# Fitting an antibody to a Mos1 transposase HTH domain

How does an antibody grip a surface rich in flexible, charged side chains and exposed backbone? Every polar group it buries gives up water and needs a new partner. That is our problem on the Mos1 transposase HTH domain-containing protein of Rhynchophorus ferrugineus.

The target: MDKKEFRVLIKYCFVKGKNTVQAKTWLDAEFPDTTPGKSTIKYWYAKFTRGDMSTEDGERSGRPKEVFTEKNI

The starting antibody Fv: VH: EVQLVESGGGVVQPGGSLRLSCAASGFTFKKYDMHWVRQAPGKGLEWVSVINVIINKIYYADSVKGRFSISRDDSKNSLYLQMNSLRTEDTALYYCAKGRQPSDDDGYYDFSLMDVWGQGTTVTVSS VL: QSVLTQPPSASGTPGQRVTISCSGSSSNIGSDYVNWYQQLPGTAPKLLIYSNNKRPSGVPDRFSGSKSGTSASLAISGLQSEDEADYYCAAVDDNDQTVFGGGTKLTVL

Here is the predicted structure of the unmutated complex.
Amino acid sequence: MDKKEFRVLIKYCFVKGKNTVQAKTWLDAEFPDTTPGKSTIKYWYAKFTRGDMSTEDGERSGRPKEVFTEKNI
Amino acid sequence: EVQLVESGGGVVQPGGSLRLSCAASGFTFKKYDMHWVRQAPGKGLEWVSVINVIINKIYYADSVKGRFSISRDDSKNSLYLQMNSLRTEDTALYYCAKGRQPSDDDGYYDFSLMDVWGQGTTVTVSS
Amino acid sequence: QSVLTQPPSASGTPGQRVTISCSGSSSNIGSDYVNWYQQLPGTAPKLLIYSNNKRPSGVPDRFSGSKSGTSASLAISGLQSEDEADYYCAAVDDNDQTVFGGGTKLTVL
């Protein structure tokens, strides 16, 4: 299961009125050992609760900057 | 470069108070969860508290609830830990640590992920 | 006792493979991710493995992580003297608190 496909499934659970525990339980039954962790489900639920229904993960920021050169690659 | 620098540690008597600070730089501070983690001399890591900005909640370890208060000032890029009613078992090196956003990890989020740590500030509680 | 159980020590000789276990429960490892932190002597912890099995930039590929059920494992292949450190697993529990393992002191013989 692709990471973006799980976001759509999490959104489906939210729209159907499942809480985060119910969503985790359902996804684990369908996708043993590959379902995102409960923290990830809680994040997407918090985002959807605010009215932001996009499944995009936004602009990357705050990650330690690395200098990539031909010698480092 | 992401940097976290803790300060405010010192020696205090049991029942006393101390306020720790963590100065952050190199990232958009207001967007990230910030943690305090402590390590007693010769012991392992013990998580203390988090301000979780992603789900907008504050959590404390049971051992510090009611005595410690975590706060942040986003305009100063600073995290704080107010420690009251200190006990000898609070003696430790106190680290601040930065969490990640889902944009940093392909839409995955983990409350316990601390990707950058400071060097710590020492708190000694003794009579 | 620690919520996450690690052996207190492990050892190996240079070039060997060493594993460090981390045992939890359905309420932590079984329902969320495992992270591993390396603490070299006299230094702050450093993120070594995240999301069960992913490496941050700069961590050599001889470090690997895995998770099965309520247990996780850190593996170090091609052991080197600089790998001598304390290693901690971490996960989130059902109260949204972070729990650490007790730590494993790795000695390179």

Numbering runs sequentially along each chain. Binder residues are marked heavy or light, and all others belong to the target. The structures and binding effects are computed, and none has been tested experimentally. Each mutant is compared with its parent, the best design so far.

## 1. Heavy Y109T + light D32N

The sequence containing these mutations is predicted to bind far more loosely. In the parent, heavy Y109 lies against S39 and Y43, while light D32 hydrogen-bonds to S39. The mutant cannot be placed reliably, so weakened support around S39 is only an inference. We keep the parent.

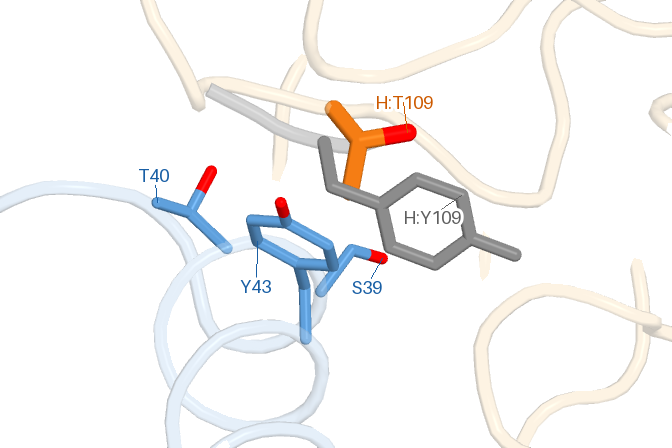
Heavy Y109T near S39, T40 and Y43, with the old side chain gray, the new one orange and target residues blue. Throughout, dashed lines are the polar contacts of just the one model drawn; the text follows the consensus of the predictions, so the two can differ.

## 2. Heavy Y32R + heavy F111L + light D32E

These mutations compromise predicted affinity. Heavy R32 loses the tyrosine's contacts with S61 and G62, and heavy L111 only grazes S39. Light E32 keeps its charge but loses the bond to the S39 side chain, suggesting that length matters there. The parent stays.

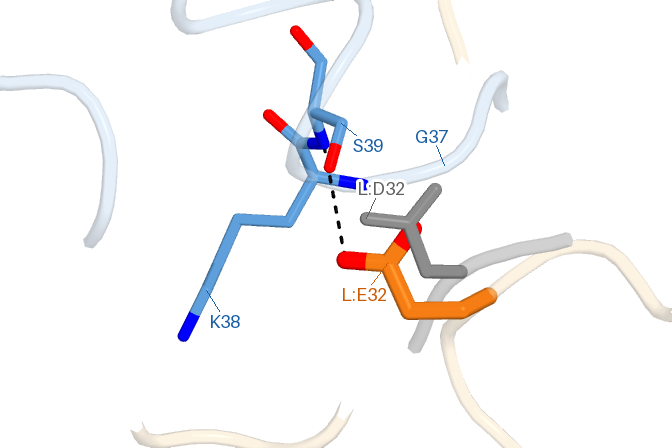
Light D32E beside target G37, K38 and S39.

## 3. Heavy P102S + heavy Y108F + light Y33I

This variant is expected to bind worse, so we drop it. Heavy S102 still meets Y43, and heavy F108 retains K3 and P36 while adding T40. Light I33, lacking a hydroxyl, loses the hydrogen bonds to G37 and T40. The pose also shifts, and no single cause is isolated.

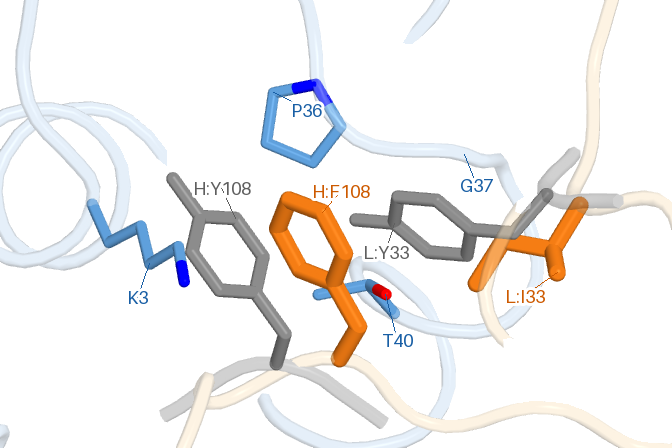
Heavy Y108F + light Y33I with target K3, P36, G37 and T40.

## 4. Heavy I54V + heavy P102D

In this binder, the pair hardly alters predicted binding. Heavy V54 keeps Y43 and gains a backbone hydrogen bond to R50, while heavy D102 gives up the proline's contact with Y43. Gain and loss may cancel, and the parent remains.

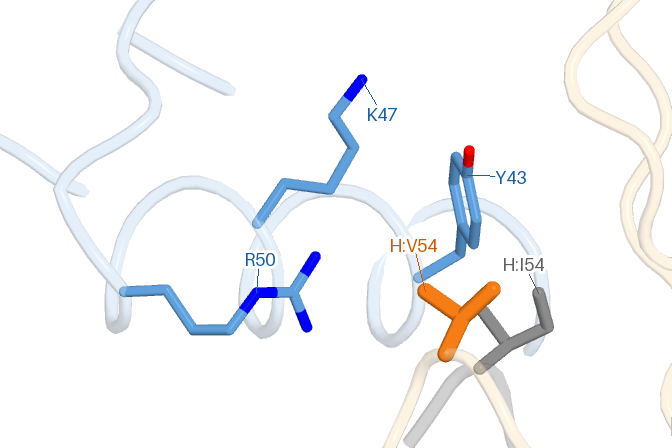
Heavy I54V near target Y43, K47 and R50.

## 5. Heavy Y32K + heavy V116A + light D94V

These mutations render the binder neither more nor less potent in the model. Heavy K32 lets go of S61 and G62, heavy A116 loses a faint touch on P64, and light V94 cannot keep the salt bridge to K38. Those contacts appear dispensable, but we carry nothing forward.

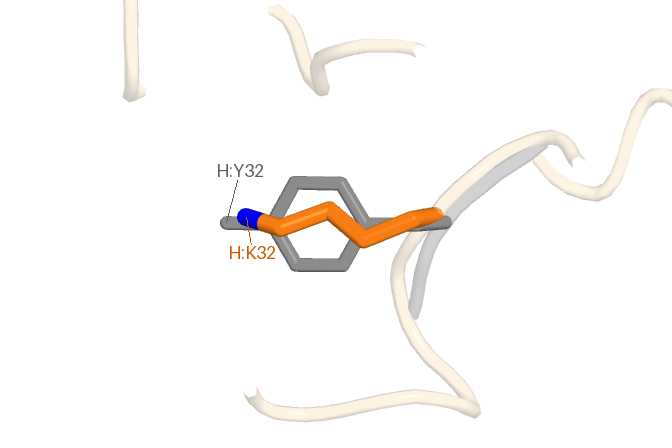
Heavy Y32K, with the old binder laid onto the new pose and no target residue close enough to draw.

## 6. Heavy P102N + heavy D104W + light S31Y

The sequence containing this trio is predicted to bind more loosely. Light Y31 reaches K24, but heavy N102 only brushes Y43, and heavy W104 loses the aspartate's bonds to S61 and R63. Neighbouring backbone bonds to R7 and W44 also vanish, suggesting a displaced CDR-H3 loop. The parent stands.

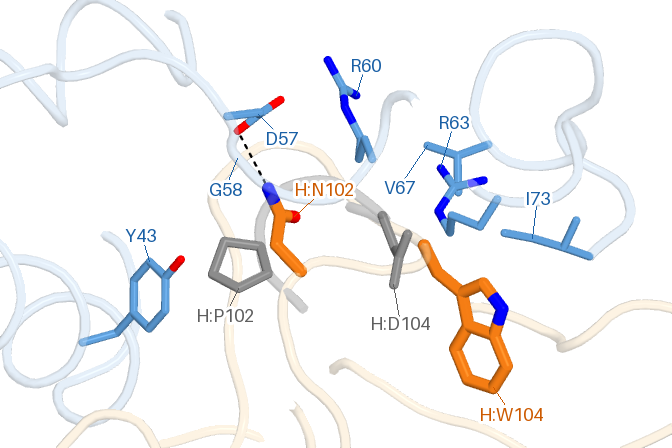
Heavy D104W + heavy P102N amid target residues including Y43, D57, R60 and R63.

## 7. Heavy R100N + light D32L + light V92S

These mutations severely compromise computed affinity and are discarded. Heavy N100 removes a positive charge near R63, and light S92 replaces a marginal contact with K38 and S39. Leucine cannot reproduce the side-chain hydrogen bonds of light D32 to S39, a plausible cause, though we have no trustworthy pose to check.

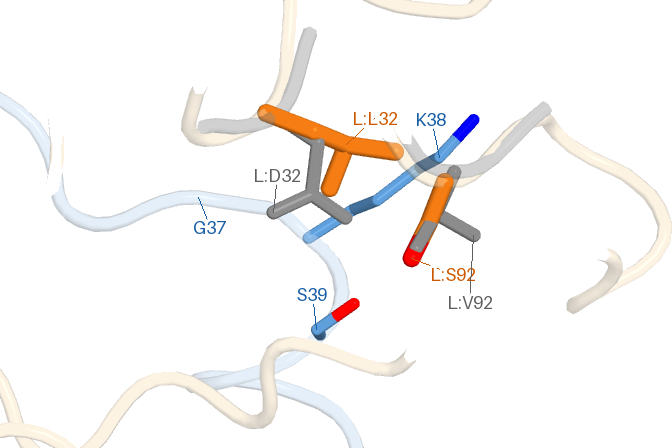
Light D32L + light V92S, laid onto the parent's pose beside target G37, K38 and S39.

## 8. Heavy Y109W + light Y50S

This variant is expected to bind about as well. Heavy W109 keeps S39 and rests against T40 instead of Y43, while light position 50 makes no lasting contact either way. Although backbone bonds to R7, W44 and D57 disappear, a large aromatic seems acceptable here. We stay with the parent.

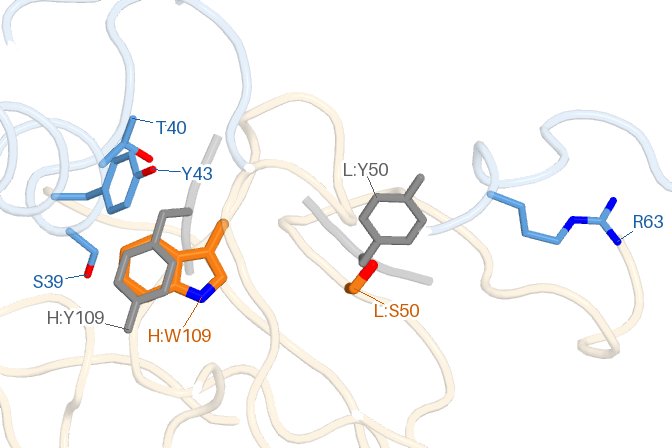
Heavy Y109W + light Y50S with target S39, T40, Y43 and R63.

## 9. Heavy Y32H

In this binder, heavy Y32H boosts predicted binding. The tyrosine's contacts with S61 and G62 disappear, histidine forms no stable replacement, and heavy G107 loses its bond to D57. The contacts do not explain the gain. This mutant becomes the parent.

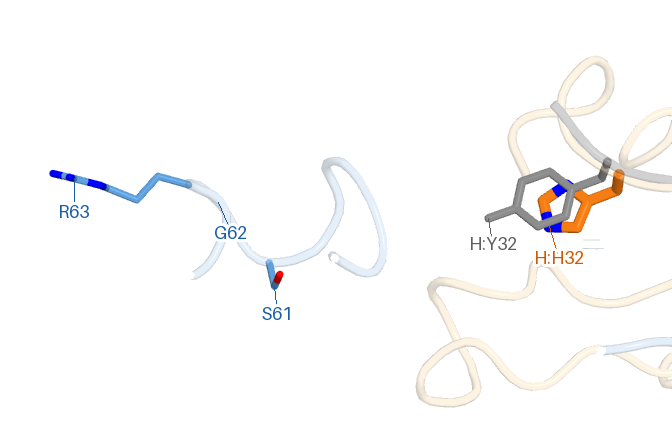
Heavy Y32H near target S61, G62 and R63.

## 10. Heavy G107R

Heavy G107R renders the binder less potent in the model. Arginine gains a salt bridge to D57 but loses the glycine's backbone bond to W44 and brings positive charge close to R7. Next door, heavy D106 loses its bonds to K3 and R7. Bulk and repulsion probably outweigh the gain, so glycine stays.

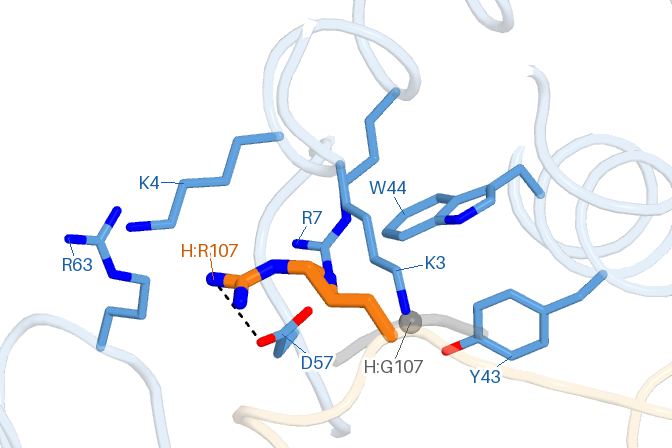
Heavy G107R among target residues including K3, R7, W44 and D57.

## 11. Heavy Y109L

The sequence containing heavy Y109L is predicted to bind more loosely. Leucine still meets Y43 but loses S39 and part of the backbone bonding to T40. Tyrosine and tryptophan both reach S39, so a broad, long side chain may be what this spot needs. We retain tyrosine.

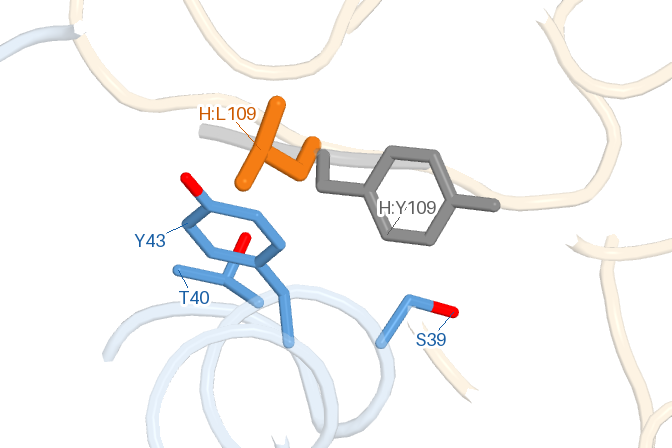
Heavy Y109L beside target S39, T40 and Y43.

## 12. Heavy P102V + light V92R + light D96Y

These mutations sharply compromise predicted affinity. Heavy V102 preserves contact with Y43, but light Y96 trades the K42 salt bridge for packing. Light R92 puts positive charge against K38, which loses hydrogen bonds to light S27, S31 and D93. Poorer charge matching is the likely cost, and the parent stays.

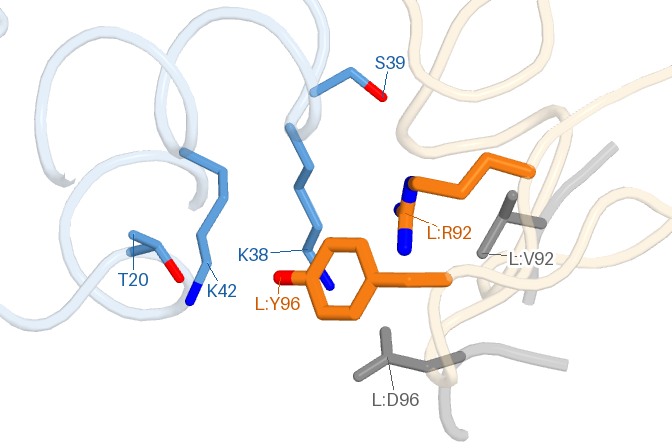
Light V92R + light D96Y with target T20, K38, S39 and K42.

## 13. Heavy P102I + heavy Y109F + heavy F111Q

This variant is expected to bind worse and is set aside. Heavy I102 has little of the proline's contact with Y43. Heavy F109 meets T40 and Y43 but leaves S39, which heavy Q111 now only skims. Thinner packing around S39 may contribute.

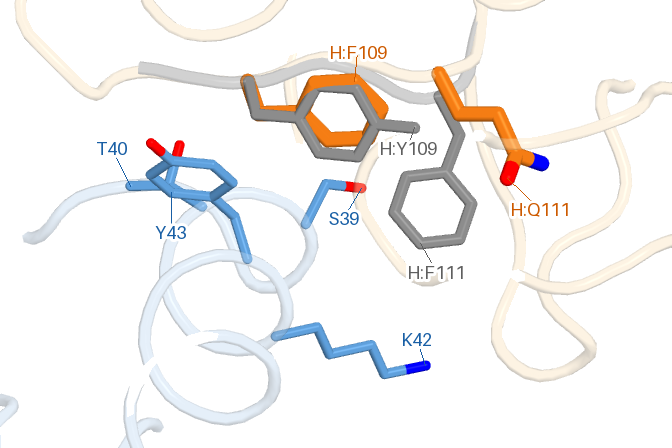
Heavy Y109F + heavy F111Q near target S39, T40, K42 and Y43.

## 14. Heavy F111Q + light D94N

In this binder, the pair leaves predicted binding about the same. Heavy Q111 again eases away from S39, and light N94 loses the K38 salt bridge. Light D32 now pairs with that lysine, perhaps compensating. The parent is unchanged.

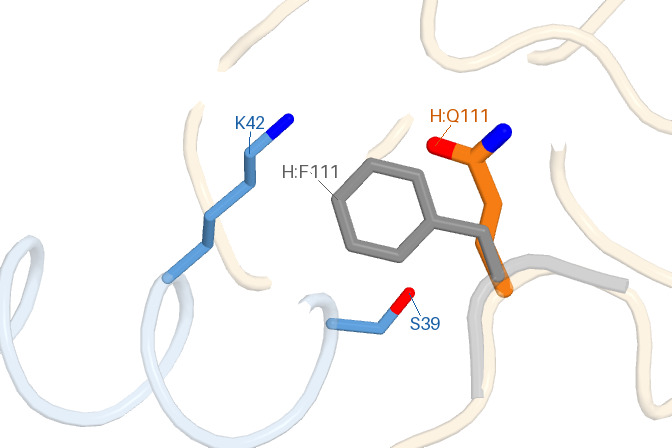
Heavy F111Q beside target S39 and K42.

## 15. Heavy F111P + light Y33S

These mutations render the binder more potent in the model. Heavy P111 maintains contact with S39, light S33 gives up G37 and T40, and the pose shifts, with heavy Y108 reaching F6. Proline may stiffen the loop favorably, but we cannot separate the two effects. Both mutations enter the parent.

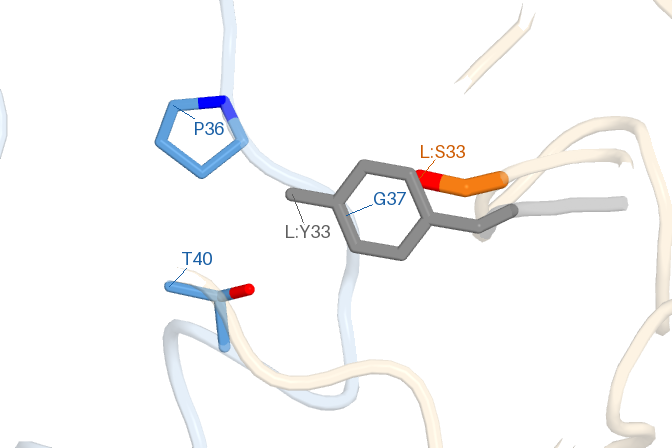
Light Y33S near target P36, G37 and T40.

## 16. Heavy Q101N + heavy L113A + light S33Y

The sequence containing these mutations is predicted to bind more tightly. Restored light Y33 recovers its hydrogen bonds to G37 and T40, which serine seems too short to make. Heavy N101 gains contact with S61, while heavy A113, like the leucine before it, has no steady partner. We keep all three without knowing their individual shares.

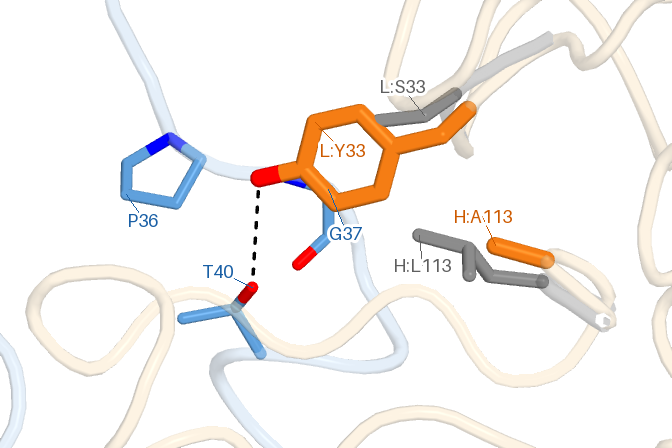
Light S33Y + heavy L113A with target P36, G37 and T40, the old binder laid onto the new pose.

## What this target wants

The best design carries heavy Y32H + heavy Q101N + heavy F111P + heavy L113A with the original light chain. Its interface is confidently modelled, and it is predicted to bind far better than the start.

Its sequence: VH: EVQLVESGGGVVQPGGSLRLSCAASGFTFKKHDMHWVRQAPGKGLEWVSVINVIINKIYYADSVKGRFSISRDDSKNSLYLQMNSLRTEDTALYYCAKGRNPSDDDGYYDPSAMDVWGQGTTVTVSS VL: QSVLTQPPSASGTPGQRVTISCSGSSSNIGSDYVNWYQQLPGTAPKLLIYSNNKRPSGVPDRFSGSKSGTSASLAISGLQSEDEADYYCAAVDDNDQTVFGGGTKLTVL

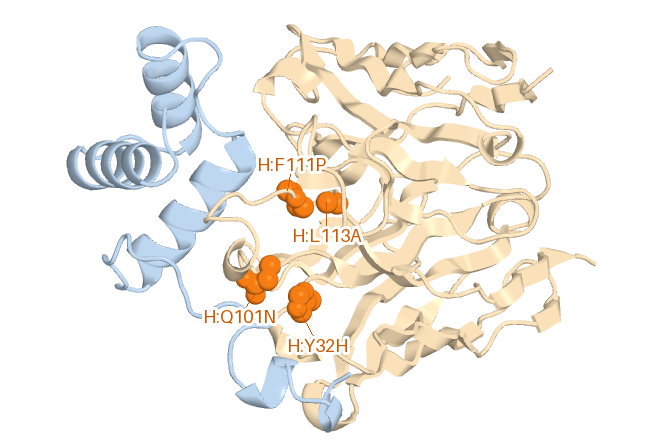
The final complex, with the target pale blue, the binder pale orange and side chains that differ from the start as orange spheres.

The predictions favor a close fit along the target from G37 to Y43. That means a large aromatic at heavy 109 that reaches S39, and a short carboxylate at light 32 to hydrogen-bond with it. Every mutant replacing light D32 fares worse, although none changes it alone. Light D96 supplies an acidic partner for K42, and heavy P102 rests against Y43. Light Y33 and light D94 add polar contacts but appear less essential.

Along CDR-H3, the predictions favor aspartate at heavy 104 for S61 and at heavy 106 for K3, glycine at heavy 107 beside W44, and proline at heavy 111 in the combination tried. They also prefer histidine to tyrosine at heavy 32, for reasons the contacts leave open.

They argue against positive charge beside R7 or K38, bulky replacements that displace the heavy loop's backbone bonds, and stripping away the packing and hydrogen bonds around S39.